Nanobody variants against a Roseobacteraceae nitric oxide dioxygenase

A threonine near the end of a helix sits at the centre of this site on the target, a nitric oxide dioxygenase from Roseobacteraceae. All three binding loops (CDRs) of the starting nanobody reach it, as does the framework. Every structure and binding effect described here is predicted by computation, not measured.

Target sequence: MPPSQQELARVKQSFEDLRPHHEPTSYDFYEELFARAPELRQLFRDDLKGQGMRFMNTLGLVLDDMTNPNGTTVDYAELGHLHTTLGVRQAHFEPMEDALMASLGKKLGNEFTADLEEAWRNAFRAFSKKLIEAGDIPA

Starting binder: EVQLVESGGGLVQPGRSLTLSCAASGFAVSDRVMGWYRQAPGKQRELVAAINPAGITYADSVKGRFTISRDNAKNSIYLQMNSLRPEDTALYYCAAVDLDKYKFYWGQGTQVTVSS

Predicted starting complex, target first:
């Protein structure tokens, strides 16, 4: 189910509330990801600080794109092909989703309610579908 | 300065073979995730083959016919294309992933045309 505009607004607000903590959230994301899908560690550099902030910046651009029906600055084809070339498979998106939820839960605490988690999952799944289709990400 | 230079394209008859080469400078091919993409007129660019730490990936349309390889001594990657078909006609691009910038470096492309 695509996320509603109300769900997207809540997701974007929670992302903006995290802005002072984007760097430690990106570290948490990669730790949770590699615990769930250890094979992905080989695809990323040991210096996760630069990659982590690029991930958070890209996520911000994607959320802006989803909440702005008139514009897109996200090249889903190039981003998707990059993931395919790195060796990402469709099956990796479930652990990526779970890792993202875990990292958000650590930083937002009690404010990461079940409703907010559902909204984030819906947004991530919409994003994942666009990437998989545009990048021809294999099974 | 990072550069990727493709060569080896040309006009060939169906059923024939070509080898594409991509010479890299400014980085070692042994250190990078690299691949070949192609773009036919009026179509989107698509992956043909990639070399990454998990192994080699091929598009379904080329499996069994194309082989990607890496030669670290020549700082190059190759695409051996066998049993060529008219639908393989495209501009073929060499690509390298830059994980620091989270983007591709692209070559200028080499044209492959498969026609009787």
């Amino acid at each position: 189910m695509p996320p509603s505009q109300q769900e997207l607004a809540r997701v974007k607000q929670s992302f903006e509330d995290l802005r002072p903590h984007h760097e430690p959230t990106s570290y948490d994301f990669y730790e949770e990801l590699f615990a769930r899908a250890p094979e992905l560690r080989q695809l990323f550099r040991d210096d996760l600080k630069g990659q982590g902030m690029r991930f958070m910046n890209t996520l911000g651009l994607v959320l802006d794109d989803m909440t702005n029906p008139n514009g897109t600055t996200v090249d889903y084809a190039e981003l998707g092909h990059l993931h395919t070339t790195l060796g990402v498979r469709q099956a990796h998106f479930e652990p990526m989703e779970d890792a993202l939820m875990a990292s958000l839960g650590k930083k937002l605490g009690n404010e990461f309610t079940a409703d907010l988690e559902e909204a984030w999952r819906n947004a991530f799944r919409a994003f994942s579908k666009k990437l998989i289709e545009a990048g021809d990400i294999p099974a | 300065e990072v550069q990727l230079v493709e060569s080896g394209g040309g006009l060939v008859q169906p059923g024939r073979s070509l080898t594409l080469s991509c010479a890299a400078s400014g980085f070692a091919v042994s250190d990078r995730v690299m691949g070949w993409y192609r773009q036919a007129p009026g179509k989107q660019r698509e992956l043909v083959a990639a070399i990454n730490p998990a192994g080699i990936t091929y598009a379904d349309s080329v499996k069994g016919r194309f082989t990607i390889s890496r030669d670290n001594a020549k700082n190059s990657i190759y695409l051996q294309m066998n049993s060529l078909r008219p639908e393989d006609t495209a501009l073929y691009y060499c690509a390298a992933v830059d994980l620091d910038k989270y983007k591709f470096y692209w070559g200028q492309g080499t044209q492959v045309t498969v026609s009787s």

Numbering runs sequentially along each chain and follows no antibody scheme. The threonine is target Thr85, flanked by His81, Leu82 and Leu86. Binder Tyr37 hydrogen-bonds to this helix, while CDR3 covers it and extends toward target Arg45 and Arg54. Each trial changes the best binder so far, called the incumbent.

Trial 1. Binder Asn52, in CDR2, changes to Arg. The asparagine hydrogen-bonds to the backbone of target Thr85 and rests against Leu86. Once the change is made, the binder is predicted to grip more tightly than the starting design. Arg52 bonds to the backbones of both target residues, probably because its long, positive side chain suits the exposed carbonyls at a helix end. It is carried forward.

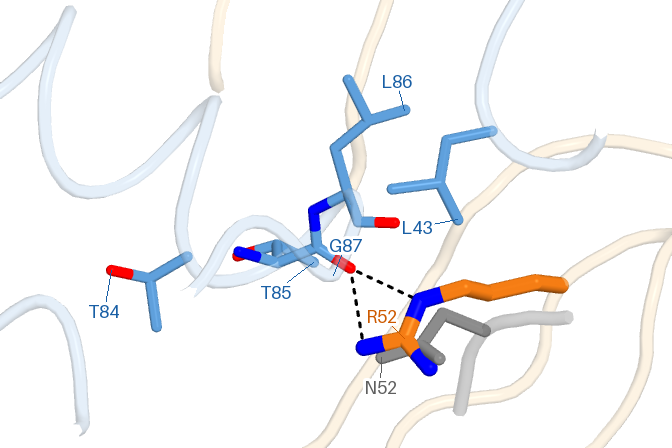
Asn52 to Arg, with the old side chain gray, the new one orange and target residues, including Thr85 and Leu86, blue. Dashes in these pictures mark polar contacts in a single prediction; the description keeps to bonds found in a majority of the models.

Trial 2. Binder Tyr102, which lies in CDR3 against target Arg54, Thr58 and Leu79, changes to Asp. Upon this change, the complex is predicted to form less readily. Aspartate keeps only the Arg54 contact, suggesting that a complementary charge cannot replace the ring's broad surface.

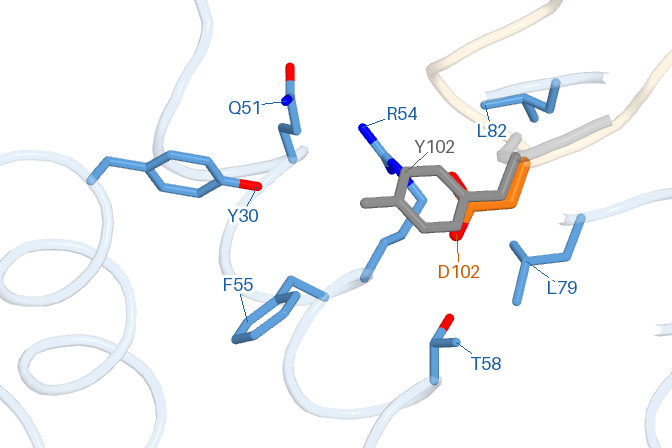
Tyr102 to Asp, near target Arg54, Thr58 and Leu79.

Trial 3. Here binder Arg52 to Ile is examined, at the residue that bonds to the backbone of target Thr85 and Leu86. Predicted binding is greatly diminished. The variant has no reliable placement on the target, plausibly because an isoleucine side chain cannot donate hydrogen bonds.

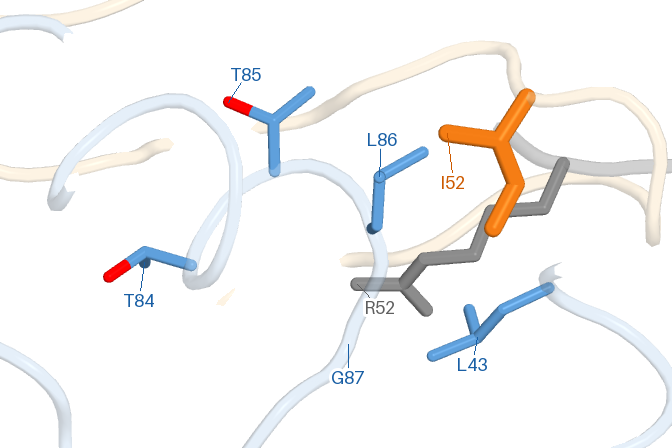
Arg52 to Ile, near target Thr85, Leu86 and Gly87.

Trial 4. Binder Gly35, a CDR1 residue that just grazes target Thr85, changes to Leu. Given this change, the variant is expected to fall far short of the incumbent in binding. No dependable complex emerges. Glycine probably leaves room for the target helix that a bulky side chain would take away.

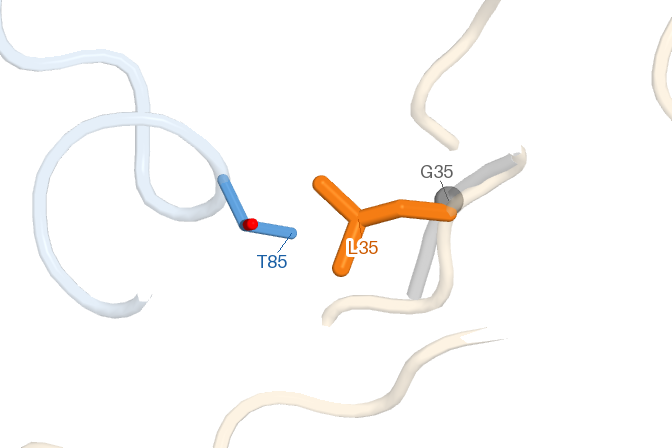
Gly35 to Leu, laid onto the earlier design's pose beside target Thr85.

Trial 5. Binding is evaluated for binder Arg52 to Leu, again replacing the partner of target Thr85 and Leu86. The change is predicted to hurt binding severely, and the bound arrangement is uncertain. Two differently branched hydrocarbons fare alike, which points to a need for polar groups at this helix end.

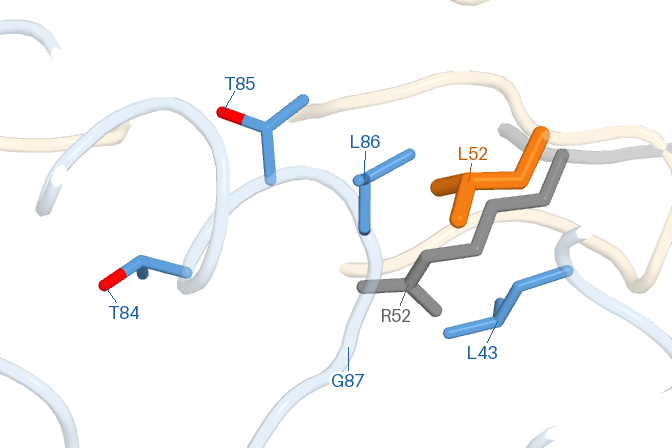
Arg52 to Leu, near target Thr84, Thr85 and Leu86.

Trial 6. Two CDR3 changes come together, Asp100 to Lys and Tyr102 to Phe. The aspartate makes a salt bridge with target Arg45 and a backbone hydrogen bond to Arg54, while the tyrosine meets Arg54, Thr58 and Leu79. Carrying both, the modelled complex appears far less stable than the incumbent's, with no trustworthy pose. Lysine may be repelled by the two arginines, but its effect cannot be separated from the loss of the tyrosine hydroxyl.

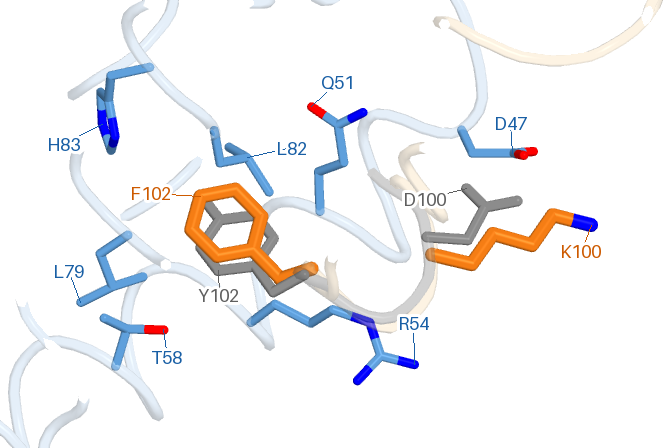
Asp100 to Lys and Tyr102 to Phe, near target Asp47, Arg54 and Leu79.

Trial 7. Binder Val33, in CDR1 against target Thr85 and Leu86, changes to Ile. Once this is done, the binder is expected to hold the target more loosely. Isoleucine only brushes those residues, and binder Arg52 loses its bond to Thr85, although new polar contacts appear elsewhere. The extra carbon seems to disturb a close fit.

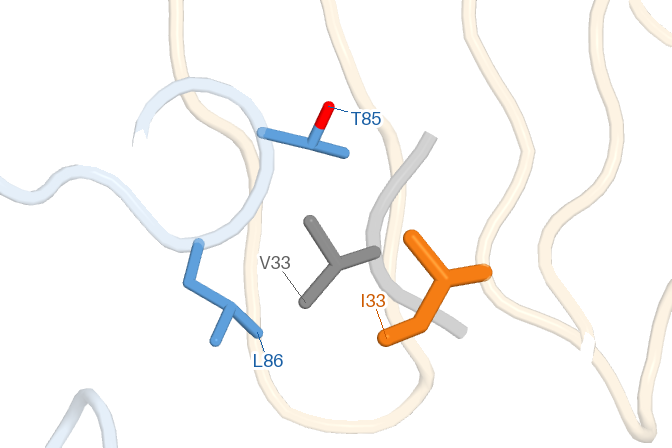
Val33 to Ile, beside target Thr85 and Leu86.

Trial 8. Binder Phe104, in CDR3, changes to Leu. Its ring lies on target His81, Leu82 and Thr85, and its backbone bonds to Glu78. Upon the change, the complex is predicted to form more readily. Leucine keeps all these contacts, binder Tyr102 gains target Leu82, and framework Gln44 bonds to the backbone of target Glu133 and Ala134. A smaller side chain may let the binder settle closer. Leu104 joins Arg52 in the incumbent.

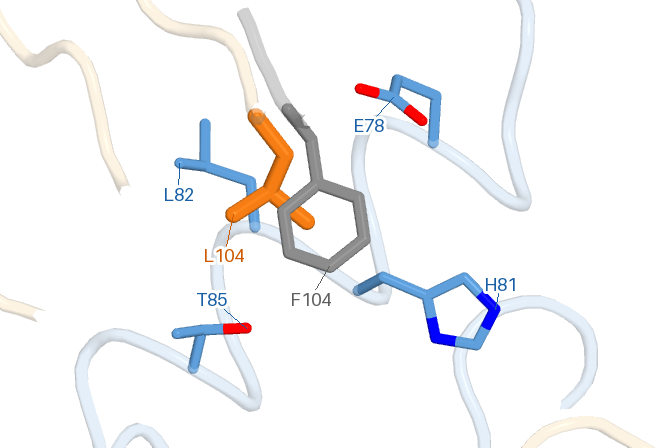
Phe104 to Leu, against target Glu78, His81, Leu82 and Thr85.

Trial 9. Here binder Leu104, which contacts target Glu78, His81, Leu82 and Thr85, changes to Val. Predicted binding is essentially unaffected, so leucine stays. Valine retains only Leu82, and binder Tyr102 loses its hold on target His83. The contacts do not explain why these losses cost so little.

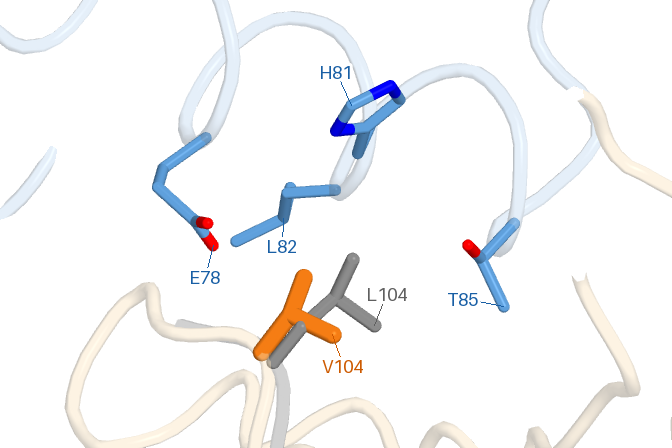
Leu104 to Val, near target His81, Leu82 and Thr85.

Trial 10. The same binder Leu104, seated on target His81, Leu82 and Thr85, changes to Tyr. Given tyrosine, the variant is expected to bind far less well than the incumbent. It cannot be placed with confidence. A rigid ring extended by a hydroxyl is probably too large for this spot on the helix.

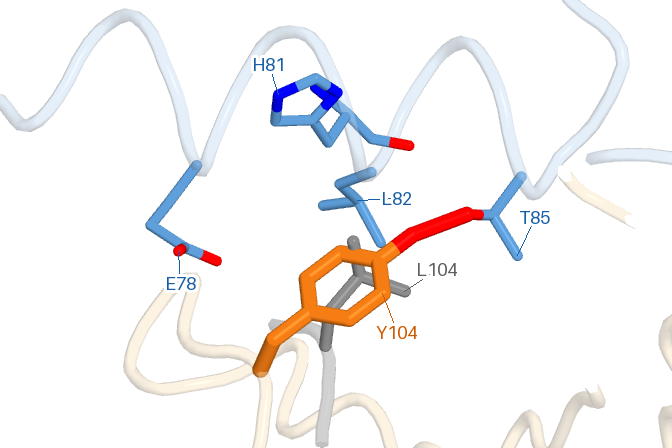
Leu104 to Tyr, near target Glu78, His81 and Thr85.

Trial 11. Binding is evaluated for Leu99 to Pro, at a CDR3 residue touching target Phe44, Arg45 and Leu86. The change neither clearly helps nor hurts predicted binding, and leucine is retained. Proline keeps Arg45 and gains a backbone hydrogen bond to target Arg54, which may offset the lost hydrophobic contacts.

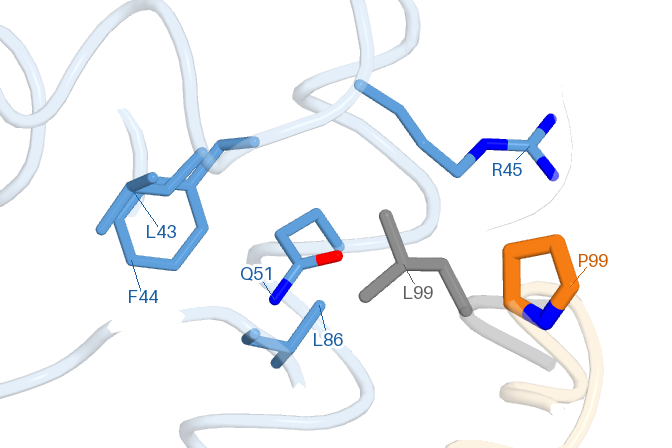
Leu99 to Pro, near target Phe44, Arg45 and Leu86.

Trial 12. Binder Tyr102 changes to Trp, and its neighbour Lys103 to Met. The tyrosine contacts target Arg54, Leu79, Leu82 and His83, hydrogen-bonding to the histidine, while the lysine only skims Glu78 and Leu82. Carrying both changes, the modelled complex appears more stable. Trp102 keeps Arg54 and Leu82 and trades the others for target Phe44, Gln51 and Leu86. Met103 hardly meets the target, so the larger ring is the likelier cause, though neither change is tested alone. Both are carried forward.

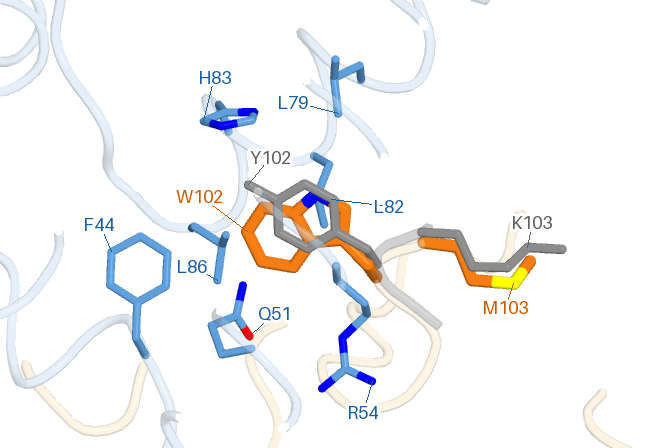
Tyr102 to Trp and Lys103 to Met, near target Phe44, Arg54, Leu82 and Leu86.

Trial 13. Binder Arg52 changes back to Asn. The arginine now bonds to the backbone of target Thr84, Thr85 and Leu86 and leans on Leu86 and Gly87. Once it is replaced, the predicted grip is looser. Asparagine makes only glancing contacts, supporting the idea that reach matters here as well as polarity.

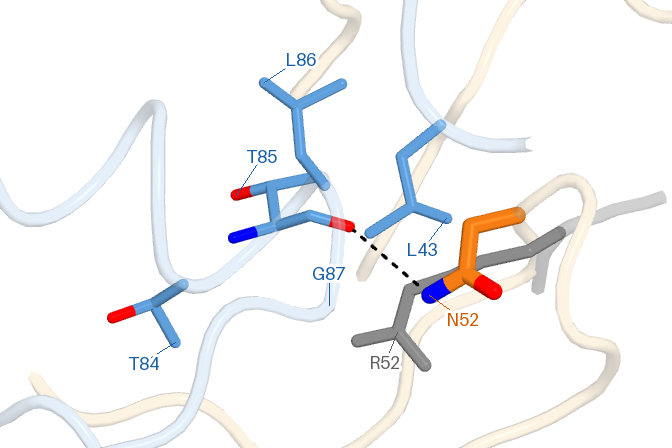
Arg52 to Asn, near target Thr84, Thr85, Leu86 and Gly87.

Trial 14. Binder Val33, now resting on target Thr85, changes to Leu. Upon this change, the complex is expected to form less readily. Leucine contacts target Leu86 instead, while binder Val97 and Leu99 both lose that residue. As with isoleucine, added bulk seems to displace neighbouring contacts.

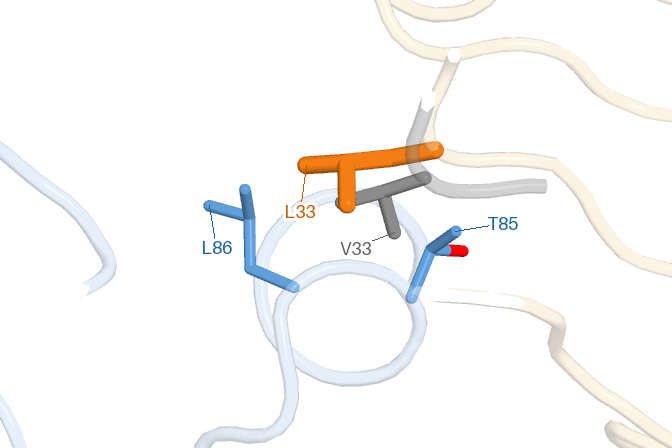
Val33 to Leu, beside target Thr85 and Leu86.

Trial 15. Here binder Trp102 to Tyr and Leu104 to Gly are examined together. The tryptophan spans target Phe44, Gln51, Arg54, Leu82 and Leu86, and the leucine covers His81, Leu82 and Thr85. Computed binding is diminished. Tyrosine bonds to target His83 again but misses Phe44 and Leu86, while glycine scarcely reaches Leu82. Lost hydrophobic packing at either position could be responsible.

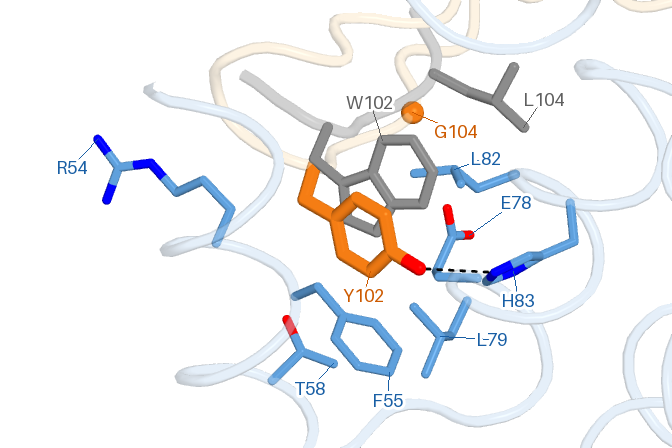
Trp102 to Tyr and Leu104 to Gly, near target Arg54, Leu82 and His83.

Trial 16. Binder Leu99, now lying against target Leu86, changes to Trp. Given this change, the variant is expected to roughly equal the incumbent in binding, and is not adopted. Tryptophan adds target Phe44 and Arg45 and a backbone bond to Arg54. With proline also tolerated, this position seems to depend little on side-chain size.

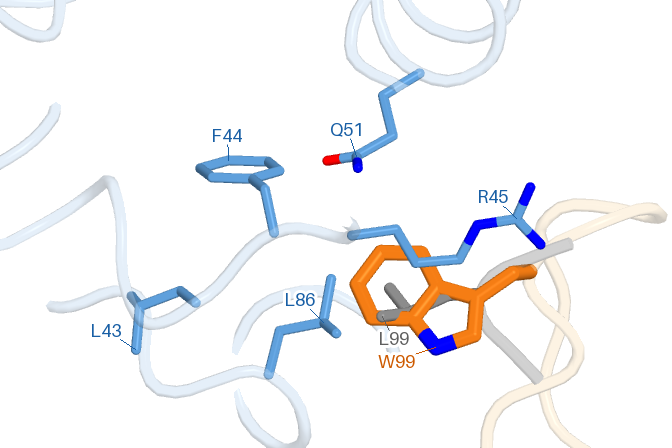
Leu99 to Trp, near target Phe44, Arg45 and Leu86.

Trial 17. Binding is evaluated for binder Trp102 to Asp, at the ring that meets target Phe44, Gln51, Arg54, Leu82 and Leu86. The change hurts predicted binding. Aspartate forms a salt bridge with Arg54 but loses the other partners. As in trial 2, burying a large ring appears to be worth more than pairing charges.

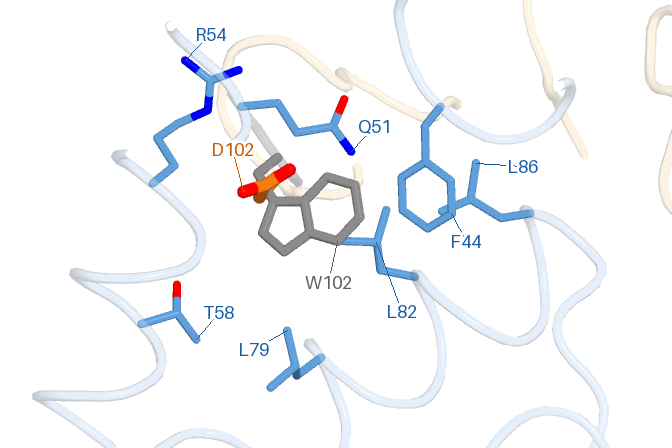
Trp102 to Asp, near target Phe44, Arg54 and Leu82.

Trial 18. Binder Leu104, on target His81, Leu82 and Thr85, changes back to Phe. Carrying this change, the modelled complex appears far less stable than the incumbent's. The ring keeps those partners and adds target Glu78, but binder Gln44 loses its bonds to target Glu133 and Ala134, and binder Arg52 its bond to Thr84. The ring probably shifts the whole binder. The gap is wider than in trial 8, perhaps because binder Trp102 and Met103 leave less room to adjust.

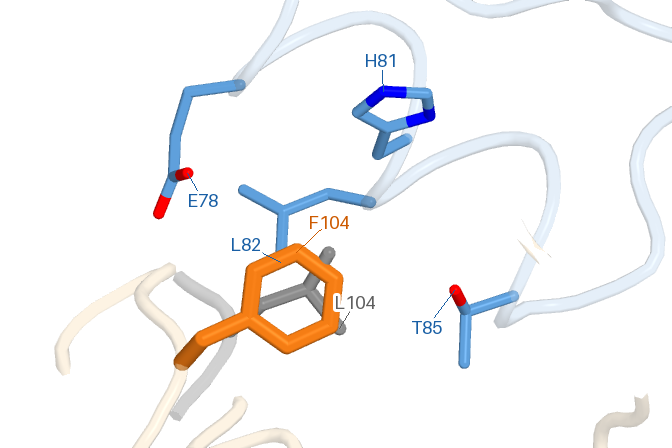
Leu104 to Phe, against target Glu78, His81, Leu82 and Thr85.

The best design overall comes from trial 12 and carries Asn52 to Arg, Tyr102 to Trp, Lys103 to Met and Phe104 to Leu. It is predicted to bind far better than the start, with moderate confidence in the modelled interface.

Final binder: EVQLVESGGGLVQPGRSLTLSCAASGFAVSDRVMGWYRQAPGKQRELVAAIRPAGITYADSVKGRFTISRDNAKNSIYLQMNSLRPEDTALYYCAAVDLDKWMLYWGQGTQVTVSS

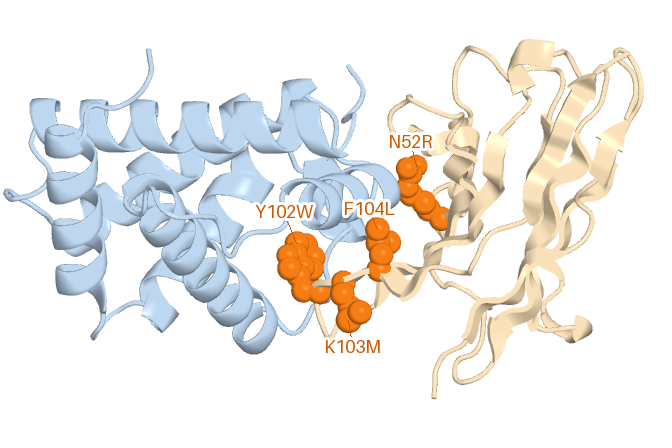
The whole final complex, with the target pale blue, the binder pale orange and side chains that differ from the start as orange spheres.

The predictions favor a binder that covers the target helix from His81 to Leu86 and hydrogen-bonds to the backbone at its end. Binder position 52 does best with the long, polar side chain of arginine. Position 102 favors a large aromatic, with tryptophan, tested alongside Met103, bridging target Phe44, Arg54 and the helix. Position 104 favors a medium aliphatic residue, leucine or valine. Binder Tyr37, Val97 and Trp106 also contact the helix but are never varied, while position 99 accepts very different shapes.

The predictions disfavor extra bulk around target Thr85, so binder Val33 and Gly35 are best left small and position 104 free of aromatic rings. They also argue against aliphatic residues at 52, aspartate at 102 and, less certainly, a positive charge at 100 near the target's arginines. An added contact or salt bridge does not by itself improve predicted binding, so each change is best judged by what it does to the rest of the interface.